# Editing a minibinder against a DUF2147 protein

Let's begin with a tryptophan. It sits on a strand of our target, a DUF2147 domain-containing protein from Sphingobacteriaceae, just ahead of a loop rich in aromatic residues. Its broad ring faces a minibinder of 91 residues.

The target sequence: MNATVITLFLCLFTSQTKIVEPKTPANLILGKWMSTQKNLIVEVYREDNEFRAKVFWFSDKDNTSKPMASRTDWRNPDENLRKRKLLGMDILKDLQYNSESKRWEDGLIYDPVSGREWSSVAYFDDQGNLKVKGYWHFEFISKTLTFSKIGS

The starting binder: MDEKDLTFKVSTSKYKKGKDKEVDLKIEAFDKDGKLKGTLEGTIKKVNGEYTFELNTDPFEIKDEKAKLKVIEIIKEQMKKAKKKFEEDDQ

In silico complex, binder last:
Amino acid sequence: MNATVITLFLCLFTSQTKIVEPKTPANLILGKWMSTQKNLIVEVYREDNEFRAKVFWFSDKDNTSKPMASRTDWRNPDENLRKRKLLGMDILKDLQYNSESKRWEDGLIYDPVSGREWSSVAYFDDQGNLKVKGYWHFEFISKTLTFSKIGS
Amino acid sequence: MDEKDLTFKVSTSKYKKGKDKEVDLKIEAFDKDGKLKGTLEGTIKKVNGEYTFELNTDPFEIKDEKAKLKVIEIIKEQMKKAKKKFEEDDQ
Repeated sequence: MNATVITLFLCLFTSQTKIVEPKTPANLILGKWMSTQKNLIVEVYREDNEFRAKVFWFSDKDNTSKPMASRTDWRNPDENLRKRKLLGMDILKDLQYNSESKRWEDGLIYDPVSGREWSSVAYFDDQGNLKVKGYWHFEFISKTLTFSKIGS
Repeated sequence: MDEKDLTFKVSTSKYKKGKDKEVDLKIEAFDKDGKLKGTLEGTIKKVNGEYTFELNTDPFEIKDEKAKLKVIEIIKEQMKKAKKKFEEDDQ
């Protein structure tokens, strides 16, 4: 009675235990991140097989009367982009996760204060903070922004 | 515009033995008439075992490739000099 039932059960136990990760390493960058200067929040998101970041919130140190939602990208060298709002604007794009280096590489970062675009990489430090490096030609010639994860 | 005729002035901070291993570097670009066309500033330092040049200003825009390579070679040369001084202090 039991011999026939037992033979049907052989294959289920070996594949289920070792492959599943709690989350993918590439997706650890997703979410909202606040700069250590506490004047910028970006939201990292995934679109079109790349990682991007948009401005979620910022504090303007110029102490202007203009509301955050009315501020524009007026220093952009492209006249067609100068009217776009800073709030919601992409500042990081083209980032690709490299599992060997454990970095998001080959990206571009845009600085609306200067109107300049930089090559970029992103990675975590030992404290779990997100480092975003904008570099000129070689990575060793760079600026680095540091962000801490914030809740939802 | 006249980027192919640029000349560069290089200034560094003095490295003080026993202090943080950092050297400030300033590069000023001048046109043929002596007019300042741009300034690049940064700090040479060692981070996680590697030497970097951390920019304090945005790079001025250099469209001429030979002028851009000259600036990069100035940075590399100054980093080599700073590395030598830092290593002498480690003895």

That tryptophan is the target's W136. The binder's first helix lies across it and the nearby H137, F138, F140 and I141. The binder's fourth strand pairs with the target backbone at F140 and S142, and the following loop reaches the target's R116 and W118.

Every structure and every change in binding you meet here is computed, and none is measured. Edits are always in the binder, and each variant is compared with the best design so far, which we call the reference.

## T57E and F60D

We start in the loop after strand 4, where T57 grazes the target's K143 and F60 has no lasting contact. When T57E and F60D enter the reference, predicted binding declines.

E57 still only grazes K143, and D60 brushes the target's R116. Neither acid forms a salt bridge, so the added charges probably earn little. We keep the starting design.

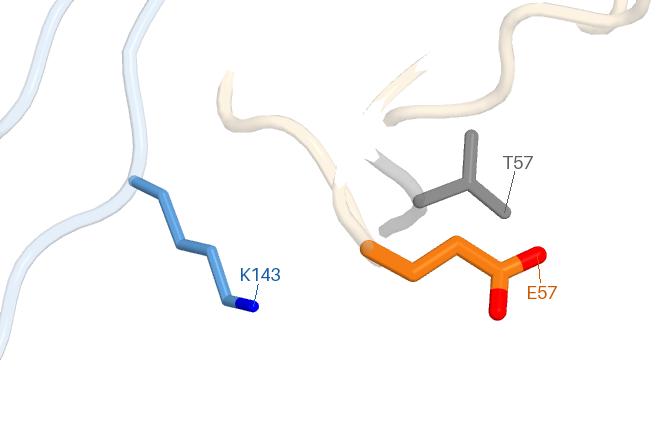
T57E beside the target's K143, with the old side chain in gray, the new one in orange and the target in blue. Here and below, any dashes link polar atoms that lie close in one sampled model; some don't hold up in repeat predictions, and the text doesn't count them.

## F53N and V71L

F53, on strand 4, makes backbone hydrogen bonds with the target's F140 and S142 and rests against I141. V71, on helix 1, meets the target's W136. Within this binding region, F53N and V71L are predicted to disfavor binding strongly.

The binder can no longer be placed reliably, so we have no new contacts to read. Asparagine is polar and a poor strand former, and leucine may crowd the tryptophan, but we cannot separate their effects. Both are dropped.

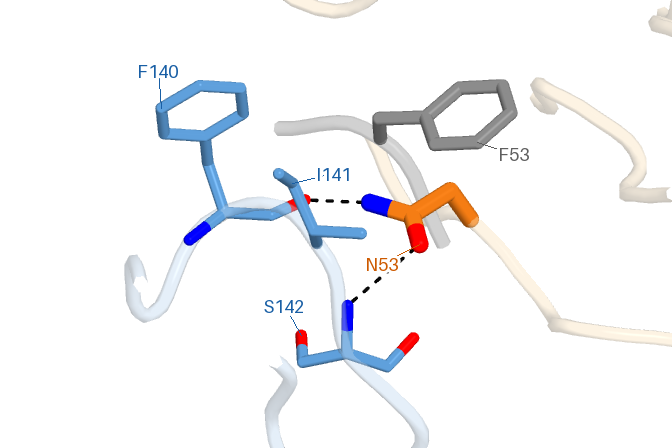
F53N with the target's F140, I141 and S142.

## N56Y and P59D

Back in the loop, N56 skims the target's K143. P59 nestles against the target's W118 and W136 while its backbone hydrogen-bonds to R116. Our model suggests that N56Y with P59D hinders recognition of the target.

Y56 stays marginal. D59 makes a salt bridge with R116 but leaves both tryptophans. The binder's F60 reaches W136, while L55 loses its packing against K143, and D58 against R116. The salt bridge seems a poor trade for proline's nonpolar ring, though the tyrosine may share the blame. The reference stands.

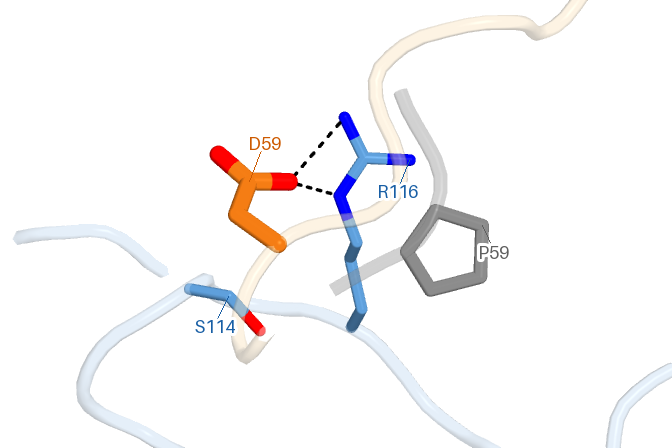
P59D near the target's S114 and R116, with the old binder laid onto the new pose.

## I72E

Now a single edit on helix 1, where I72 lies against the target's W136, H137 and F138. For I72E, the computed verdict is a step back from the reference.

Glutamate keeps only F138. The binder's K68 picks up H137 and I75 picks up F140, without making up the loss. This aromatic patch likely prefers a hydrocarbon to a carboxylate, which is costly to pull out of water. Isoleucine stays.

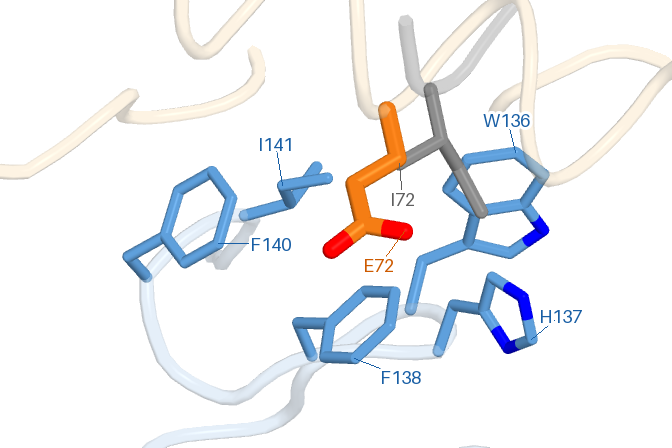
I72E among the target's W136, H137, F138, F140 and I141.

## L55E and K68Y

L55, on strand 4, touches the target's W118, I141, S142 and K143, and pairs its backbone with S142. K68, on helix 1, leans on the target's W136. In the prediction, L55E with K68Y appears to impair binding severely.

No trustworthy arrangement of the complex emerges. A charge beside W118 and I141 is a plausible cause, but the tyrosine is never tested alone. We keep neither.

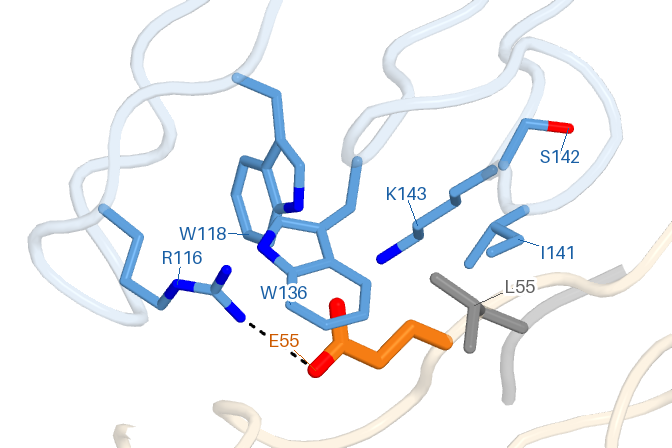
L55E with the target's R116, W118, W136, I141, S142 and K143.

## K17E and E61N

Both positions are in loops. K17 has no regular partner on the target, and E61 just reaches the target's R116. Provided K17E and E61N are present, the binder's hold is expected to tighten.

N61 now settles against R116, while E17 stays off the interface. The binder's D58 gives up its packing against R116, and I72 gains the target's I141. The shorter, neutral asparagine may fit the arginine better, although a contribution from the charge reversal at 17 remains possible. Both edits join the reference.

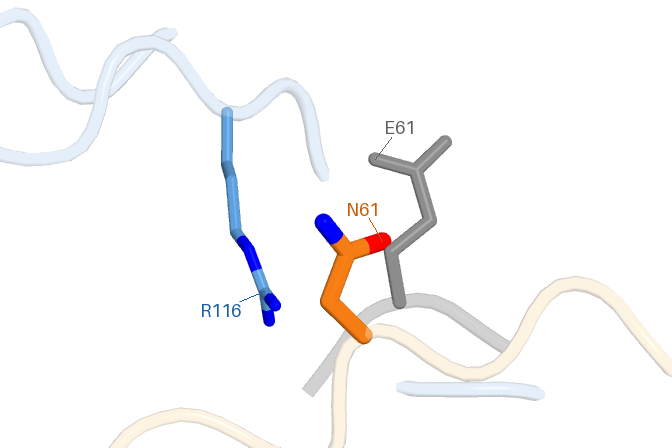
E61N beside the target's R116.

## L55G and N61E

In our new reference, L55 contacts the target's W118, I141 and S142, and N61 lies against its R116. When L55G and N61E are introduced, modelled binding declines sharply.

The binder finds no convincing position. Glycine removes the side chain and makes the strand more flexible. Since the starting design docks with glutamate at 61, glycine is the likelier cause, though that is an inference. Both edits are discarded.

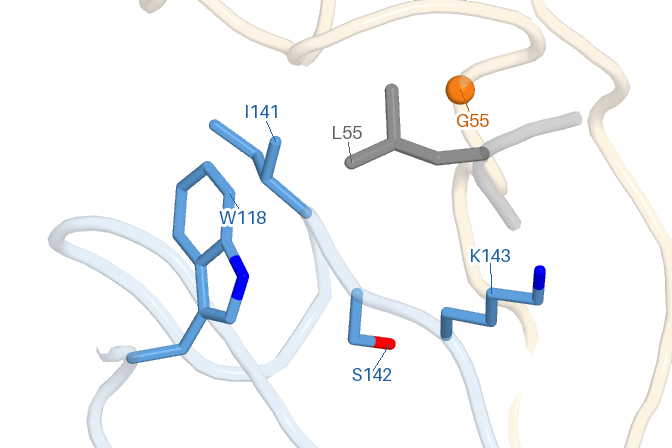
L55G with the target's W118, I141, S142 and K143.

## E54S and V71Q

E54, on strand 4, lightly touches the target's S142 and T144, and V71 sits against its W136. At these interface positions, E54S and V71Q heavily disfavor predicted binding.

Again the placement is too uncertain to give contacts. Glutamine brings a polar amide toward the tryptophan, and serine might weaken the strand; either could matter. The reference is unchanged.

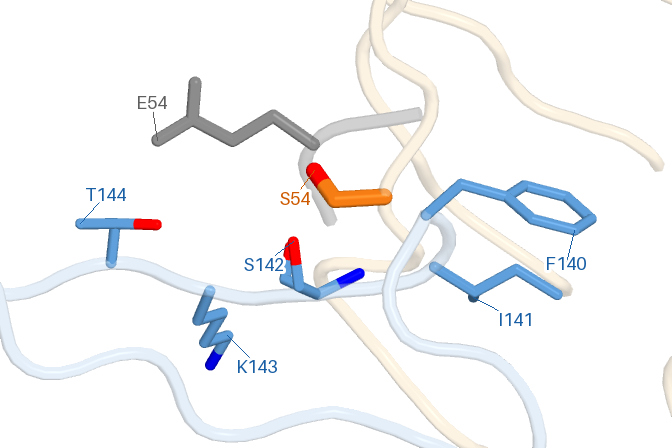
E54S near the target's F140 through T144, with the variant laid onto the earlier design's pose.

## K68I

We return to K68, the helix lysine that leans on the target's W136. Our model suggests that K68I enhances recognition of the target.

I68 keeps W136 and adds the target's H137, while the binder's I72 lets go of W136 and I141. Here a lone edit earns the credit. A branched hydrocarbon probably suits these rings better than a flexible chain with a charged tip. We carry K68I forward.

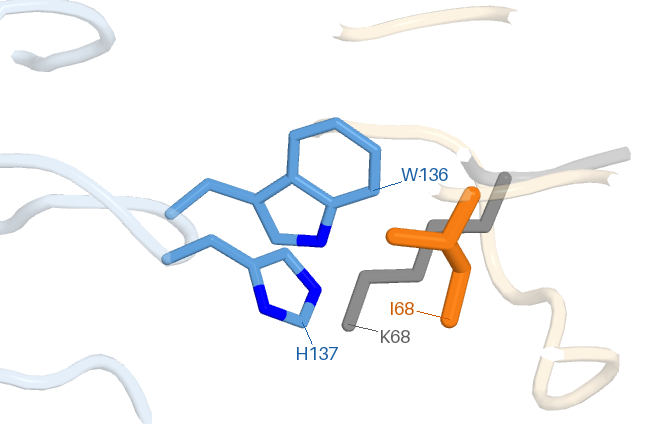
K68I beside the target's W136 and H137.

## K14P

K14 occupies a loop and makes no persistent contact with the target. For K14P, the computed verdict is essentially no change from the reference.

Proline makes no contact either. The loop apparently tolerates a stiffer backbone, with nothing gained at the interface, so lysine remains.

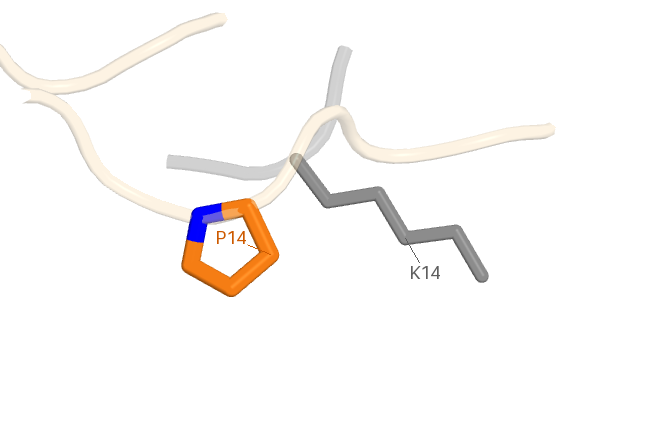
K14P, with no target residue close enough to draw.

## L55T and V71Y

Here L55 touches the target's W118, I141 and K143 and pairs with S142, while V71 meets W136. In the model, L55T with V71Y appears to have little effect on binding.

T55 keeps the backbone pairing but loses the packing, and Y71 has no stable contact. The binder's loop, however, adjusts. F60 meets the target's R116 and W118, and D58 moves its salt bridge from K143 to R116, escaping the target's acidic D111. E54 loses a hydrogen bond to the target's T144.

Perhaps threonine, a good strand former, preserves the pairing while the loop compensates. So leucine and valine are not indispensable here, though both stay in the reference.

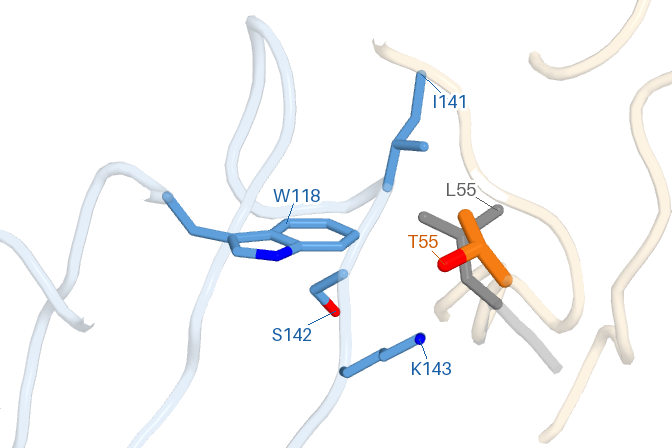
L55T with the target's W118, I141, S142 and K143.

## T52I and D58P

T52, on strand 4, only brushes the target's F140. D58, in the loop, forms a salt bridge with the target's K143 but sits near the like charge of D111. With T52I and D58P in place, the binder's hold is predicted to tighten.

I52 now rests on F140, P58 lies against the target's S114 and R116, and the binder's F60 reaches W136. E54 and L55 lose contact with K143, and E54 its hydrogen bond to T144. Added nonpolar contact, relief of repulsion and a stiffer loop could each help, and we cannot divide the credit. Both edits go forward.

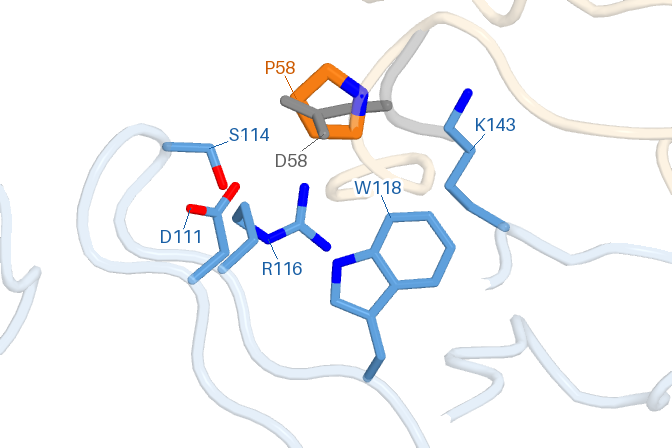
D58P among the target's D111, S114, R116, W118 and K143.

## I52N and I68K

I52 covers the target's F140, and I68 its W136 and H137. When I52N and I68K go into the reference, computed binding declines.

N52 merely skims the target's E139 and F140, and K68 keeps W136 but loses H137. The binder's I72 regains W136 as F60 leaves it. This agrees with the earlier preference for isoleucine at 68, leaving the cost at 52 uncertain. We retain both isoleucines.

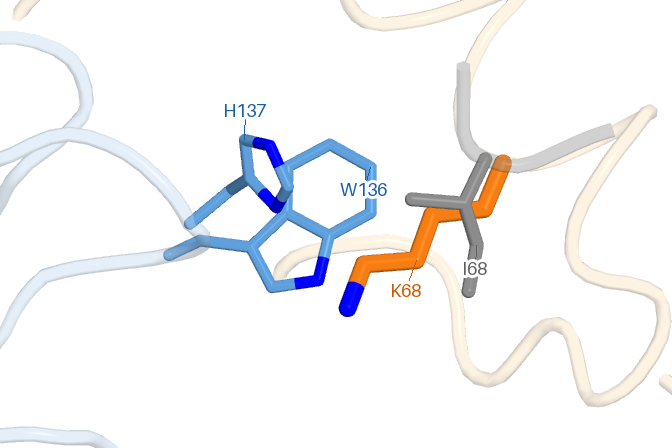
I68K beside the target's W136 and H137.

## P59W and F60W

Both loop residues hydrogen-bond through their backbones to the target's R116 and touch W136, and P59 also meets W118. In this part of the binding region, P59W and F60W are predicted to disfavor binding greatly.

W59 keeps R116 and W136 but loses W118. W60 is left grazing R116, and the binder's N61 loses its contact there. On the strand, F53 gains the target's I141 and L55 gains S142, to little avail. Two bulky rings, without proline's constraint, probably distort the loop. Neither is kept.

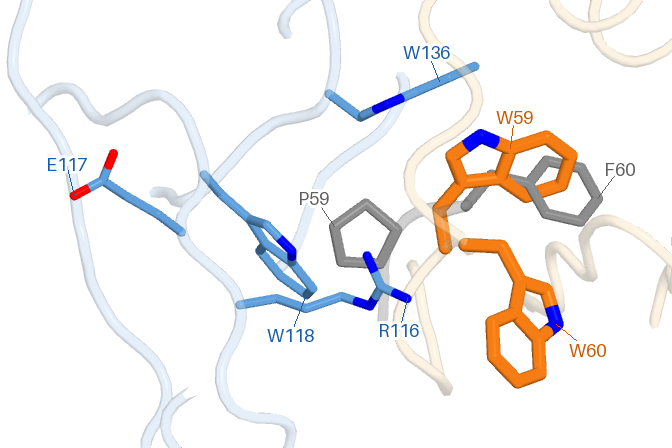
P59W and F60W with the target's R116, E117, W118 and W136.

## D5G and D33N

These aspartates sit in loops, neither in sustained contact with the target. Our model suggests that D5G with D33N leaves recognition about the same.

The replacements also stay clear of the interface, which likely explains why removing two charges matters so little. The reference stands.

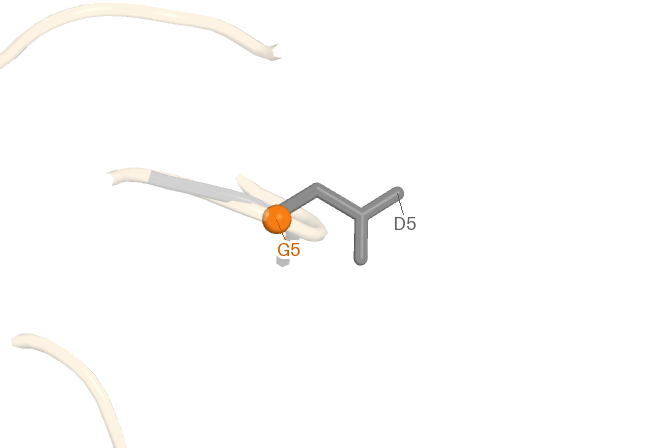
D5G, with no target residue near enough to show.

## L40M and I62L

L40 is on strand 3 and I62 is in a loop, and neither engages the target steadily. For L40M with I62L, the predicted result is roughly a tie with the reference.

M40 reaches the target's W136, while L62 stays unengaged. The binder's F60 loses W136, P58 trades S114 for W118, L55 trades W118 for S142, and F53 gains I141. The gains and losses may simply cancel, and we leave both edits behind.

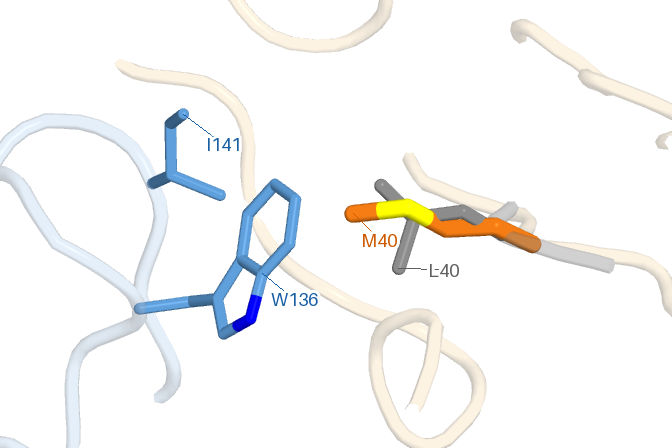
L40M near the target's W136 and I141.

## What this target wants

The best design carries K17E, T52I, D58P, E61N and K68I. It is predicted to bind far better than the start, with a confidently modelled interface.

Its sequence: MDEKDLTFKVSTSKYKEGKDKEVDLKIEAFDKDGKLKGTLEGTIKKVNGEYIFELNTPPFNIKDEKAILKVIEIIKEQMKKAKKKFEEDDQ

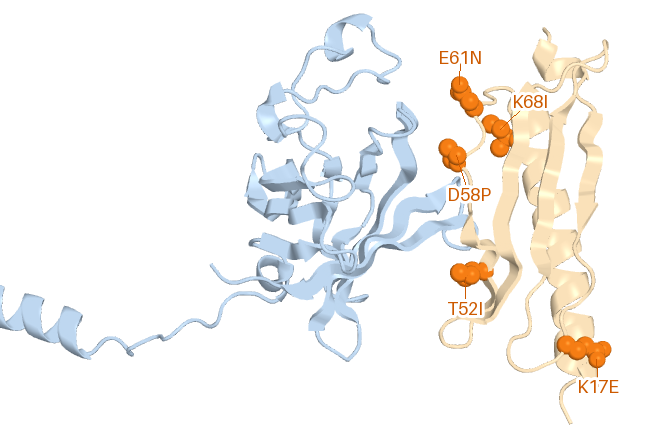
The whole final complex, with the target in pale blue, the binder in pale orange and the side chains that differ from the start as orange spheres.

The predictions favor, first, a strand whose backbone at 53 and 55 pairs with the target's F140 and S142, supported by nonpolar side chains such as I52, F53 and L55. Threonine at 55 is tolerated alongside Y71, whereas variants with glutamate or glycine at 55 fare far worse.

Second, they favor a largely nonpolar helix face over the target's W136 through I141. Isoleucines at 68 and 72 have the clearest evidence, and V71, I75, K76 and M79 complete the surface.

Third, they favor a neutral loop segment, P58, P59, F60 and N61, fitted against the target's R116 and the two tryptophans.

What they discourage is added acid facing the aromatic patch, a weakened pairing strand and paired tryptophans at 59 and 60. Even beside the target's arginine and lysine, close packing is the better predicted bet than an extra negative charge.